One acidic residue stands out on this target. It is an aspartate in a short strand near the start of the chain, with nonpolar and basic neighbours, and it offers a negative charge to whatever lies alongside. The target is a toxin protein from Aurantimonas coralicida, and the binder is a nanobody, a single antibody domain that makes contact through three loops (CDR1, CDR2 and CDR3) and parts of its framework. The structures and outcomes described here were all computed, by predicting each complex and scoring its interface; none was measured.

Target sequence: MEMADYRLSREALRDVKSIMDYTAREFGRTQADRYRAELHAAALTIVAFPRLGRPYRTSTGEFYRRHDCGRHGLFYSETDGGIVIVRILHLMMNLDDHLR

Starting binder sequence: EVQLVESGGGLVQAGGSLRLSCAASGFTSPIYGEYWYRQAPGKEREWVAAIYDDGSTFYADSVKGRFTISRDNSKNTVYLQMNSLKPEDTAVYYCNVLQQISEYYFRAYWGQGTQVTVSS

Computed backbone of the complex, before any changes:
Amino acid sequence: MEMADYRLSREALRDVKSIMDYTAREFGRTQADRYRAELHAAALTIVAFPRLGRPYRTSTGEFYRRHDCGRHGLFYSETDGGIVIVRILHLMMNLDDHLR
Amino acid sequence: EVQLVESGGGLVQAGGSLRLSCAASGFTSPIYGEYWYRQAPGKEREWVAAIYDDGSTFYADSVKGRFTISRDNSKNTVYLQMNSLKPEDTAVYYCNVLQQISEYYFRAYWGQGTQVTVSS
Repeated sequence: MEMADYRLSREALRDVKSIMDYTAREFGRTQADRYRAELHAAALTIVAFPRLGRPYRTSTGEFYRRHDCGRHGLFYSETDGGIVIVRILHLMMNLDDHLR
Repeated sequence: EVQLVESGGGLVQAGGSLRLSCAASGFTSPIYGEYWYRQAPGKEREWVAAIYDDGSTFYADSVKGRFTISRDNSKNTVYLQMNSLKPEDTAVYYCNVLQQISEYYFRAYWGQGTQVTVSS
């Protein structure tokens, strides 16, 4: 039996809520619930394989990894015993404007 | 102590069925969700199905209509009924339990996996 943790930054939690609100408005509650499940499944995959995500370095030098789920990228850092998801951003966004 | 034990894997012909079980014990806090994942050789572990604390269920597109996740709370056991199996379903299947510790903090537990092999 293996155990590992993942955390959401304050900003990532806001990202999830915003994504769920948008998805529910545009595609209905059932689709929003499904996408929430897919986002959690992506987070669990990252926890199992923390180095799976593509390296991403911001213009100010911060290092993250990126794992994509649907139309969004999960940006995260490794920690002792898990990961922290720092942002969940739409793939068409300007990433430097949203990752600090 | 938390334990997750998968069982029910094996060799089956294409078109056949298998039922996987995941027996959970030692959880002292509420479970947010229970999941099945699978991993084929050389591939990433992929999500298959989820069942949440409210009983709602969700499936990956590749298995929708063929697989059914269910839970027996009296036995603390989650099942995956797999029907109409295809060779591409061949994988090690993992049980996963997700606990929400707080709004910002999740803890994942993984079983050791059970092999499913679908011959053509």

Residues are numbered sequentially along each chain, so the binder numbers do not follow an antibody scheme. The aspartate is D5 of the target. In the starting model, the binder's CDR3 ran beside the target strand holding D5, with backbone hydrogen bonds to E2, A4, Y6 and L8. CDR3 residue R107 formed a salt bridge with D5, and Y105 hydrogen-bonded to it. CDR1, CDR2 and the framework covered a helix that includes R34, A37, H40, A41 and L44.

## Trial 1: E103→F

Carrying E103→F, the binder was predicted to be severely impaired in binding relative to the starting design. E103 sits in CDR3, where it had rested against L13 of the target and formed a salt bridge with K17. The model could not place the new phenylalanine reliably, so its contacts cannot be described. A likely reason for the large loss is charge: phenylalanine has none to pair with the lysine. E103 stayed.

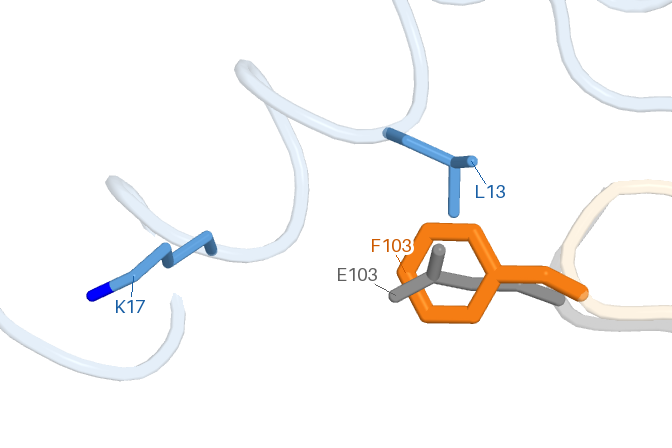
Close-up of E103→F near target residues L13 and K17, with the old side chain in gray, the new one in orange and the target in blue. Each close-up shows one of several predicted models, with close polar atoms joined by dashes; the text goes by what most predictions agree on, which may be fewer bonds.

## Trial 2: Y105→H

With Y105→H applied, contact with the target was predicted to strengthen, by a plain margin. Y105, in CDR3, had hydrogen-bonded to D5 and lain against both D5 and R7. Histidine kept all of that and added a hydrogen bond to R7. The replacement is smaller but still polar and aromatic, which probably suits a spot between an acidic and a basic residue. H105 was carried forward into the best design so far.

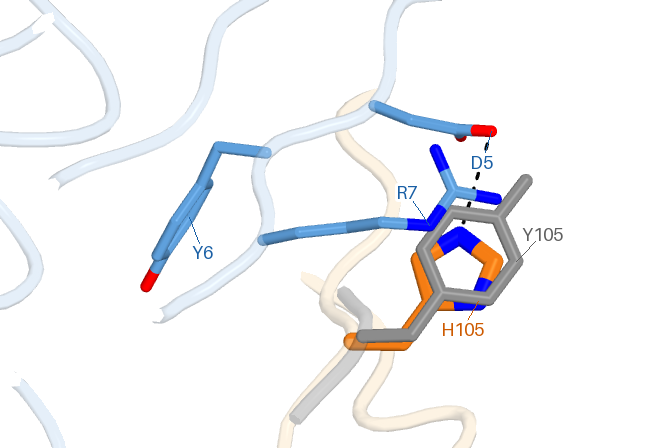
Close-up of Y105→H beside target residues D5, Y6 and R7.

## Trial 3: F106→I + Y109→E

As for F106→I + Y109→E, this mutant was predicted to bind the target far more loosely than the best design so far. Both residues belong to CDR3. F106 had shared a backbone hydrogen bond with Y6 and touched the side chains of Y6 and H40, while Y109 had covered M1 and M3. Neither new side chain settled into a trustworthy position. Losing an aromatic ring at one site and placing a charge near two methionines at the other could each have hurt, but the pair was modelled together and the blame cannot be divided. Both were dropped.

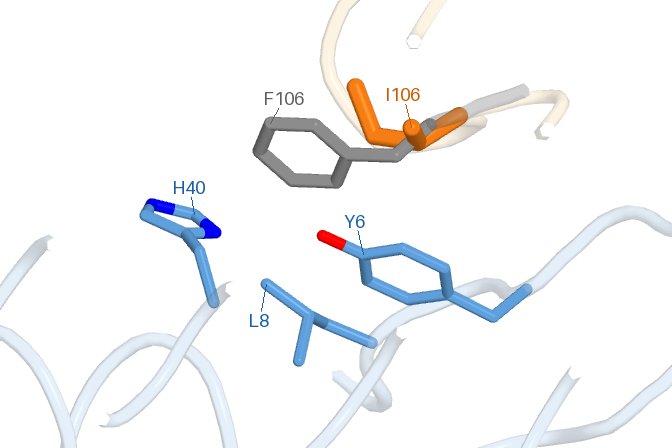
Close-up of F106→I near target residues Y6, L8 and H40.

## Trial 4: Y109→L

Following Y109→L, the binder was expected to hold the target about as tightly as the best design so far. Leucine took over both of the tyrosine's contacts, with M1 and M3. Elsewhere, the binder's L98 lost its touch on H40, with no clear cost. One nonpolar side chain probably serves as well as another beside two methionines, and the tyrosine's hydroxyl had no recorded partner on the target. Y109 was retained.

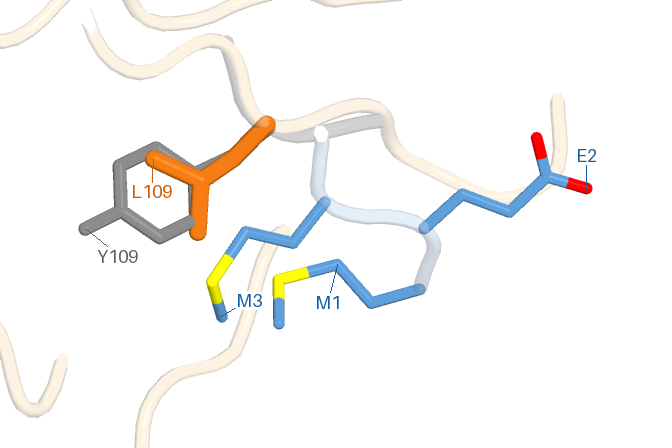
Close-up of Y109→L against target residues M1, E2 and M3.

## Trial 5: Y52→F

With Y52→F engineered into the binder, the target was predicted to find it a much tighter partner. Residue 52 lies in CDR2, over A37 on the target's helix, and the phenylalanine kept that contact. The replacement removes only a hydroxyl, which plausibly suits a nonpolar alanine better. There was also a change nearby: the side chain of Y35, in CDR1, gained a hydrogen bond to the backbone of A37, while W110 lost its contact with E2. How much each change contributed is unclear. F52 joined H105 in the best design so far.

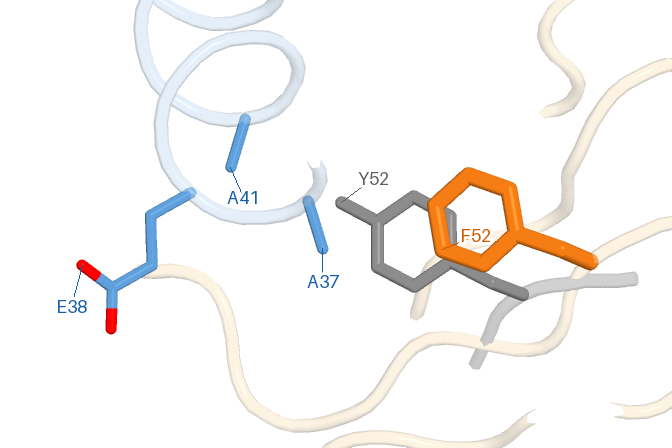
Close-up of Y52→F over target residues A37, E38 and A41.

## Trial 6: N96→R

N96→R was predicted to render the binder far less potent at binding the target. N96, at the start of CDR3, had rested on L44. Arginine stayed on L44 and even hydrogen-bonded to its backbone, and the binder's Y32 gained a hydrogen bond to H40. Against that, Y35 lost its bond to the backbone of A37, and Y37 lost its bond to the backbone of A41. A long, charged side chain beside a leucine may have disturbed these neighbours. The arginine was not kept.

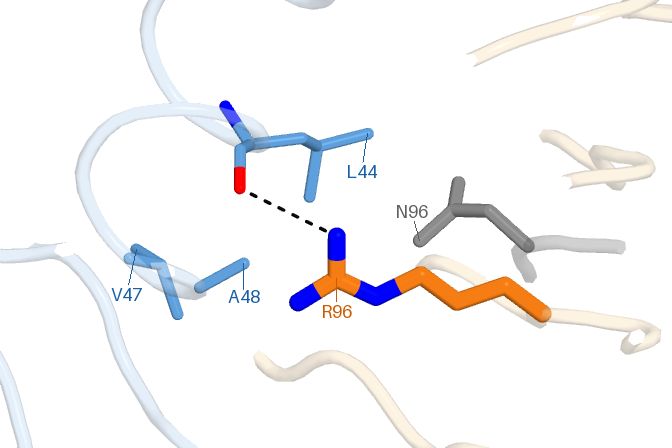
Close-up of N96→R near target residues L44, V47 and A48.

## Trial 7: L98→R

Carrying L98→R, the binder was predicted to be badly impaired in binding compared with the best design so far. L98, in CDR3, had touched Y6 and H40. Arginine hydrogen-bonded to Y6 and reached both H40 and L44, so the new side chain was hardly idle. Yet Y35 again lost its hydrogen bond to the backbone of A37, Y32 came off H40, and E103 no longer touched L13. Exchanging a greasy side chain for a charged one probably cost more than the new bond returned. L98 stayed.

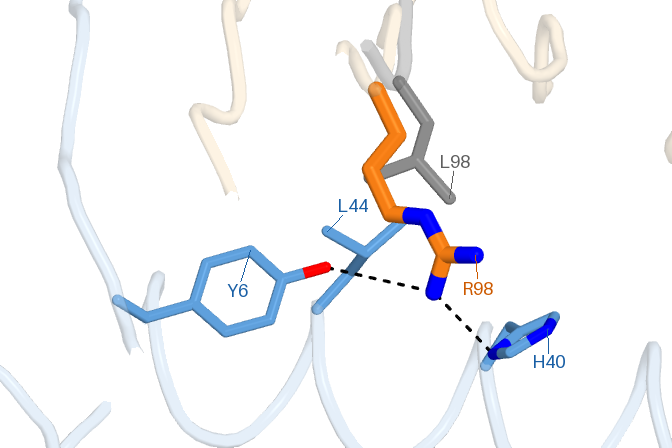
Close-up of L98→R near target residues Y6, H40 and L44.

## Trial 8: Y104→R

With Y104→R applied, contact with the target was predicted to persist essentially unchanged. Y104, in CDR3, had shared a backbone hydrogen bond with L8 and lain against S9, R10 and L13. Arginine preserved all of this and added a side-chain hydrogen bond to the backbone of L8. It also brought a positive charge close to R10, and that repulsion may have offset the gain. Y104 was retained.

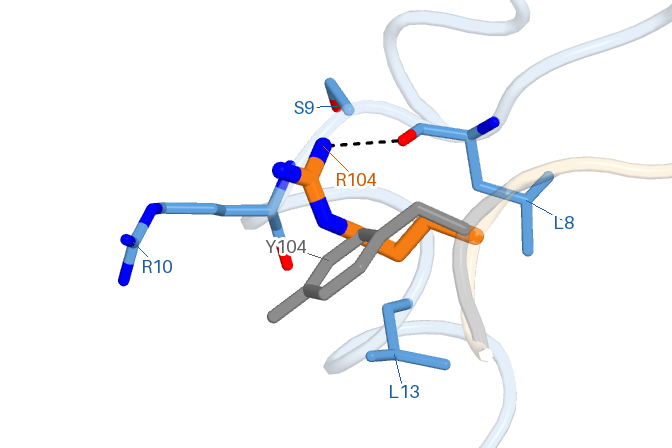
Close-up of Y104→R beside target residues L8, S9, R10 and L13.

## Trial 9: N96→L

As for N96→L, this mutant was predicted to bind the target much like the best design so far. Leucine rested on L44, as the asparagine had. Around it, L98 moved its contact from Y6 to L44, and Y37 let go of L44. Compared with arginine at the same position, leucine is uncharged, and it left the hydrogen bonds of Y35 and Y37 in place, which may be why it was tolerated. N96 remained.

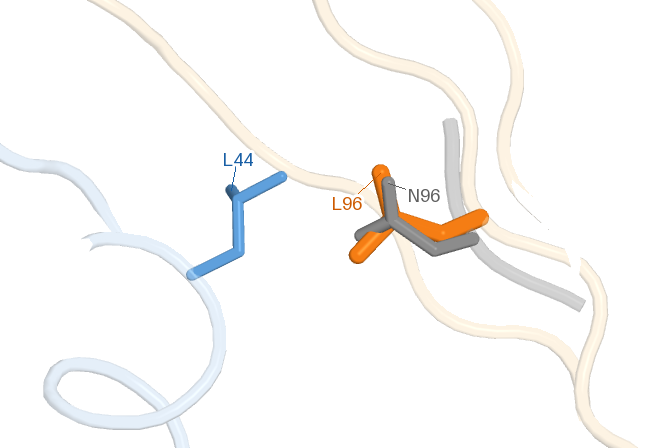
Close-up of N96→L against target residue L44.

## Trial 10: Y59→H

Following Y59→H, the binder was expected to hold the target as tightly as the best design so far. Y59 sits in CDR2, and its only recorded link to the target was a hydrogen bond from its own backbone to R34. Histidine made the same bond. Because the side chain had no target contact of its own, exchanging it probably left little to gain or lose. The tyrosine was kept.

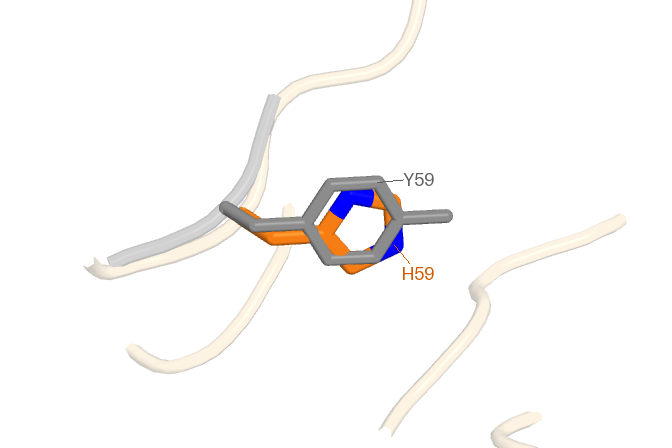
Close-up of Y59→H, where no target residue lies close enough to be drawn.

## Trial 11: L98→P

With L98→P engineered into the binder, the target was predicted to find it a much looser partner. Proline kept the leucine's contact with H40 and gained one with L44, but lost Y6. Nearby, N96 came off L44, and Y35 once more lost its hydrogen bond to the backbone of A37. Proline is nonpolar, so charge cannot explain this result as it might the arginine's. Its smaller, rigid ring may have been a poor substitute in the loop. L98 stayed.

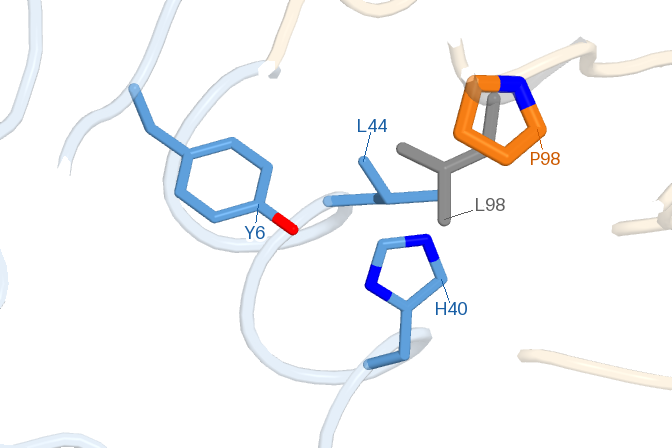
Close-up of L98→P near target residues Y6, H40 and L44.

## Trial 12: Y104→E

Y104→E was predicted to render the binder neither more nor less potent at binding the target. The glutamate kept the backbone hydrogen bond with L8 and touched that residue's side chain, but gave up S9, R10 and L13. No salt bridge with R10 appeared, despite the opposite charges. The binder's F106 gained contact with L8, which may have compensated in part. Y104 was retained.

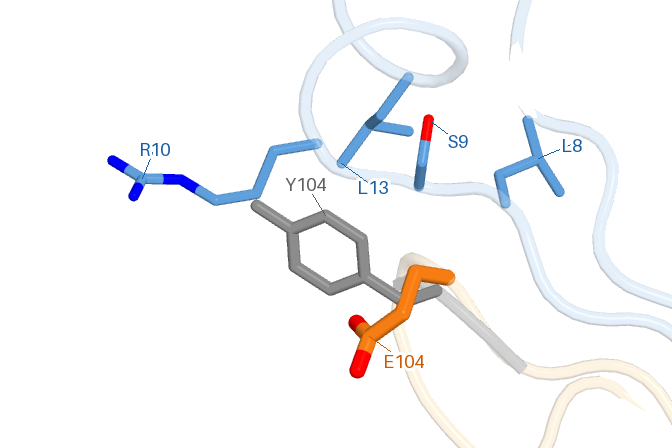
Close-up of Y104→E near target residues L8, S9, R10 and L13.

## Trial 13: Y104→T + Y109→D

Carrying Y104→T + Y109→D, the binder was predicted to be severely impaired in binding relative to the best design so far. Threonine held the backbone bond with L8 and touched L8 and L13, losing S9 and R10. Aspartate still met M3 but lost M1, and the framework residue V2 came off M1 as well. A charged group is a poor match for methionines, which makes the aspartate a reasonable suspect, though the pair was never separated. Neither replacement was kept.

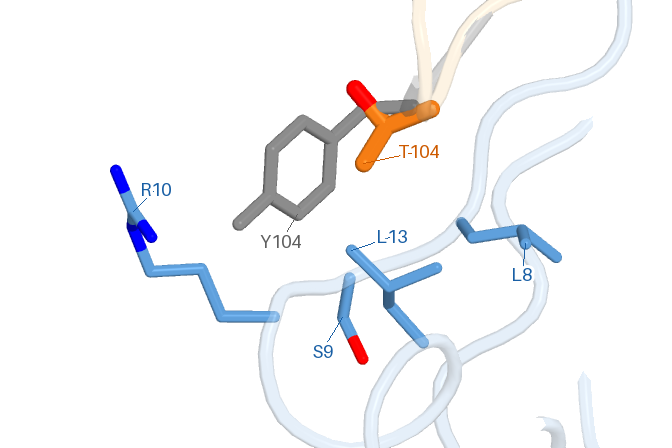
Close-up of Y104→T near target residues L8, S9, R10 and L13.

## Trial 14: Y104→I

With Y104→I applied, contact with the target was predicted to hold steady. Isoleucine shared the usual backbone hydrogen bond with L8 and touched L8 and L13, while the contacts with S9 and R10 disappeared. Those two contacts therefore seem to have carried little weight, perhaps because the backbone bond does not depend on the side chain. Y104 remained.

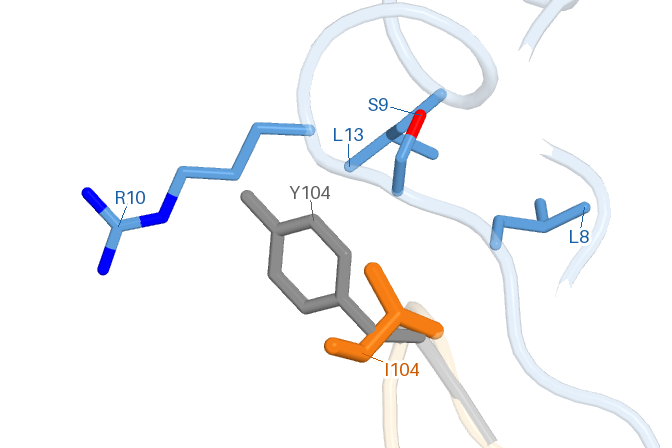
Close-up of Y104→I near target residues L8, S9, R10 and L13.

## Trial 15: Y104→K + F106→I

As for Y104→K + F106→I, this mutant was predicted to bind the target far more loosely. The model placed neither side chain dependably, so there are no new contacts to compare with the old ones: Y104 along L8 to L13, and F106 on Y6 and H40. Position 104 had accepted arginine, so a positive charge there was not ruinous in itself. That points towards the loss of the aromatic ring at 106, but lysine was never modelled alone. Both replacements were dropped.

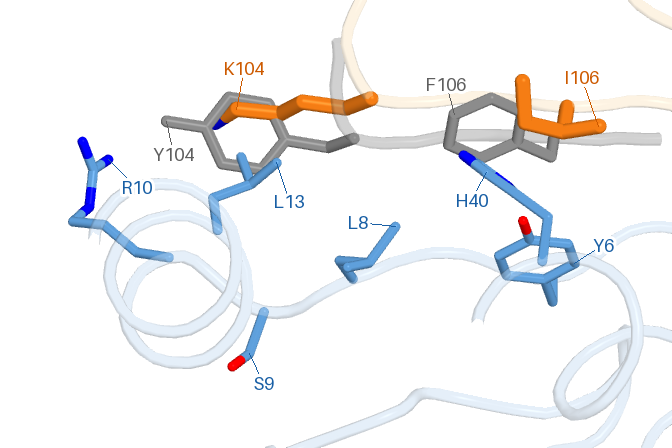
Close-up of Y104→K and F106→I near target residues Y6, L8, S9, R10, L13 and H40.

## Trial 16: G33→A + F106→Y

Following G33→A + F106→Y, the binder was expected to hold the target more tightly, by a plain margin. G33, in CDR1, had no steady contact with the target, and neither did the alanine. Tyrosine at 106 kept the backbone bond with Y6 and the contacts with Y6 and H40, and added L8. F52 also gained contact with H40. Keeping an aromatic ring at 106 probably preserved what mattered there, but the two replacements came together and the gain cannot be assigned to either. A33 and Y106 were both carried forward.

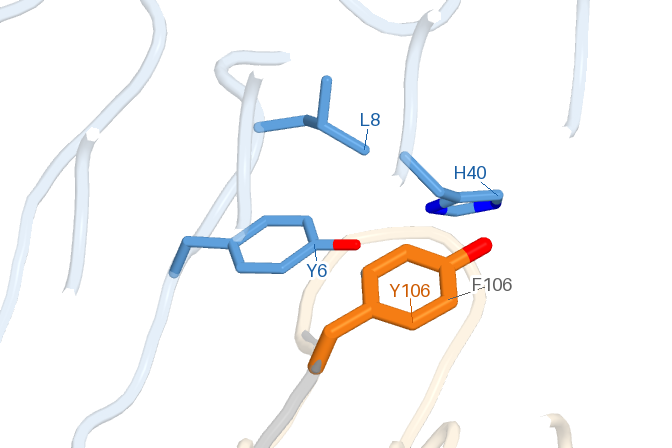
Close-up of F106→Y against target residues Y6, L8 and H40.

## Trial 17: F58→D + H105→Q

With F58→D + H105→Q engineered into the binder, the target was predicted to find it a much looser partner. F58, in CDR2, had covered D33, R34 and A37. Aspartate formed a salt bridge with R34 but lost D33 and A37, and its negative charge lay close to E38. In CDR3, glutamine kept the hydrogen bond to D5 but lost the one to R7. The backbone bond from Y59 to R34 vanished too. Nonpolar cover and a hydrogen bond were probably worth more than the new salt bridge, though the two replacements cannot be judged separately. Both were dropped.

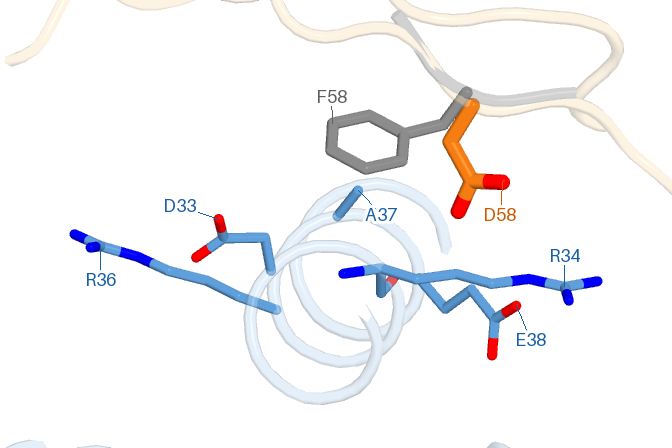
Close-up of F58→D near target residues D33, R34, R36, A37 and E38.

## The overall best

The best design overall was the mutant from Trial 16, which differs from the start by G33→A, Y52→F, Y105→H and F106→Y. It was predicted to bind far better than the starting design.

Final binder sequence: EVQLVESGGGLVQAGGSLRLSCAASGFTSPIYAEYWYRQAPGKEREWVAAIFDDGSTFYADSVKGRFTISRDNSKNTVYLQMNSLKPEDTAVYYCNVLQQISEYHYRAYWGQGTQVTVSS

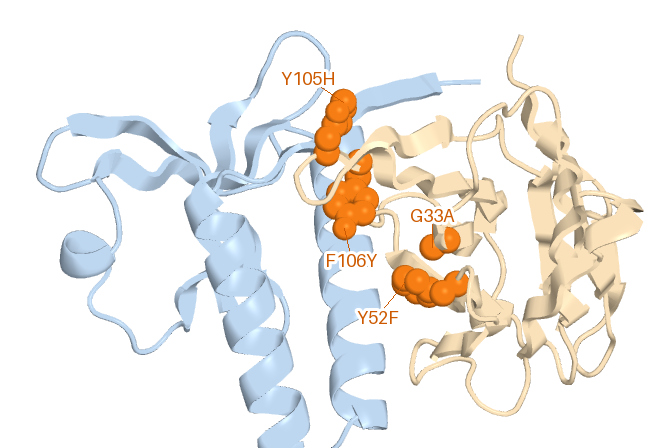
The whole final complex, with the target in pale blue, the binder in pale orange and the changed side chains A33, F52, H105 and Y106 as orange spheres.

## What this target wants from a binder

The predictions favor a CDR3 that runs along the target's first strand, held by backbone hydrogen bonds, with side chains matched to each neighbour. Position 105 favors histidine, which bonds to both D5 and R7. Position 103 favors glutamate, opposite K17. Position 98 favors leucine, since both arginine and proline were costly. Position 106 appears to want an aromatic ring: tyrosine came with a gain and isoleucine with two large losses, but always alongside another replacement.

Over the helix, position 52 favors phenylalanine against A37. Phenylalanine at 58 looks worth keeping, although aspartate there was modelled only as part of a pair. Position 96, beside L44, accepted asparagine or leucine but not arginine. The hydrogen bond from Y35 to the backbone of A37 also deserves protection, as it was missing from all three mutants with costly replacements at 96 and 98.

Some positions leave room. Position 104 accepted arginine, glutamate or isoleucine, and histidine at 59 changed little. At 109, leucine matched tyrosine beside the methionines, while acidic residues appeared only in failing pairs and are best avoided. The broader caution is that a new hydrogen bond or salt bridge did not guarantee a better prediction when neighbouring contacts were lost. Whether any of these designs binds in reality remains unknown.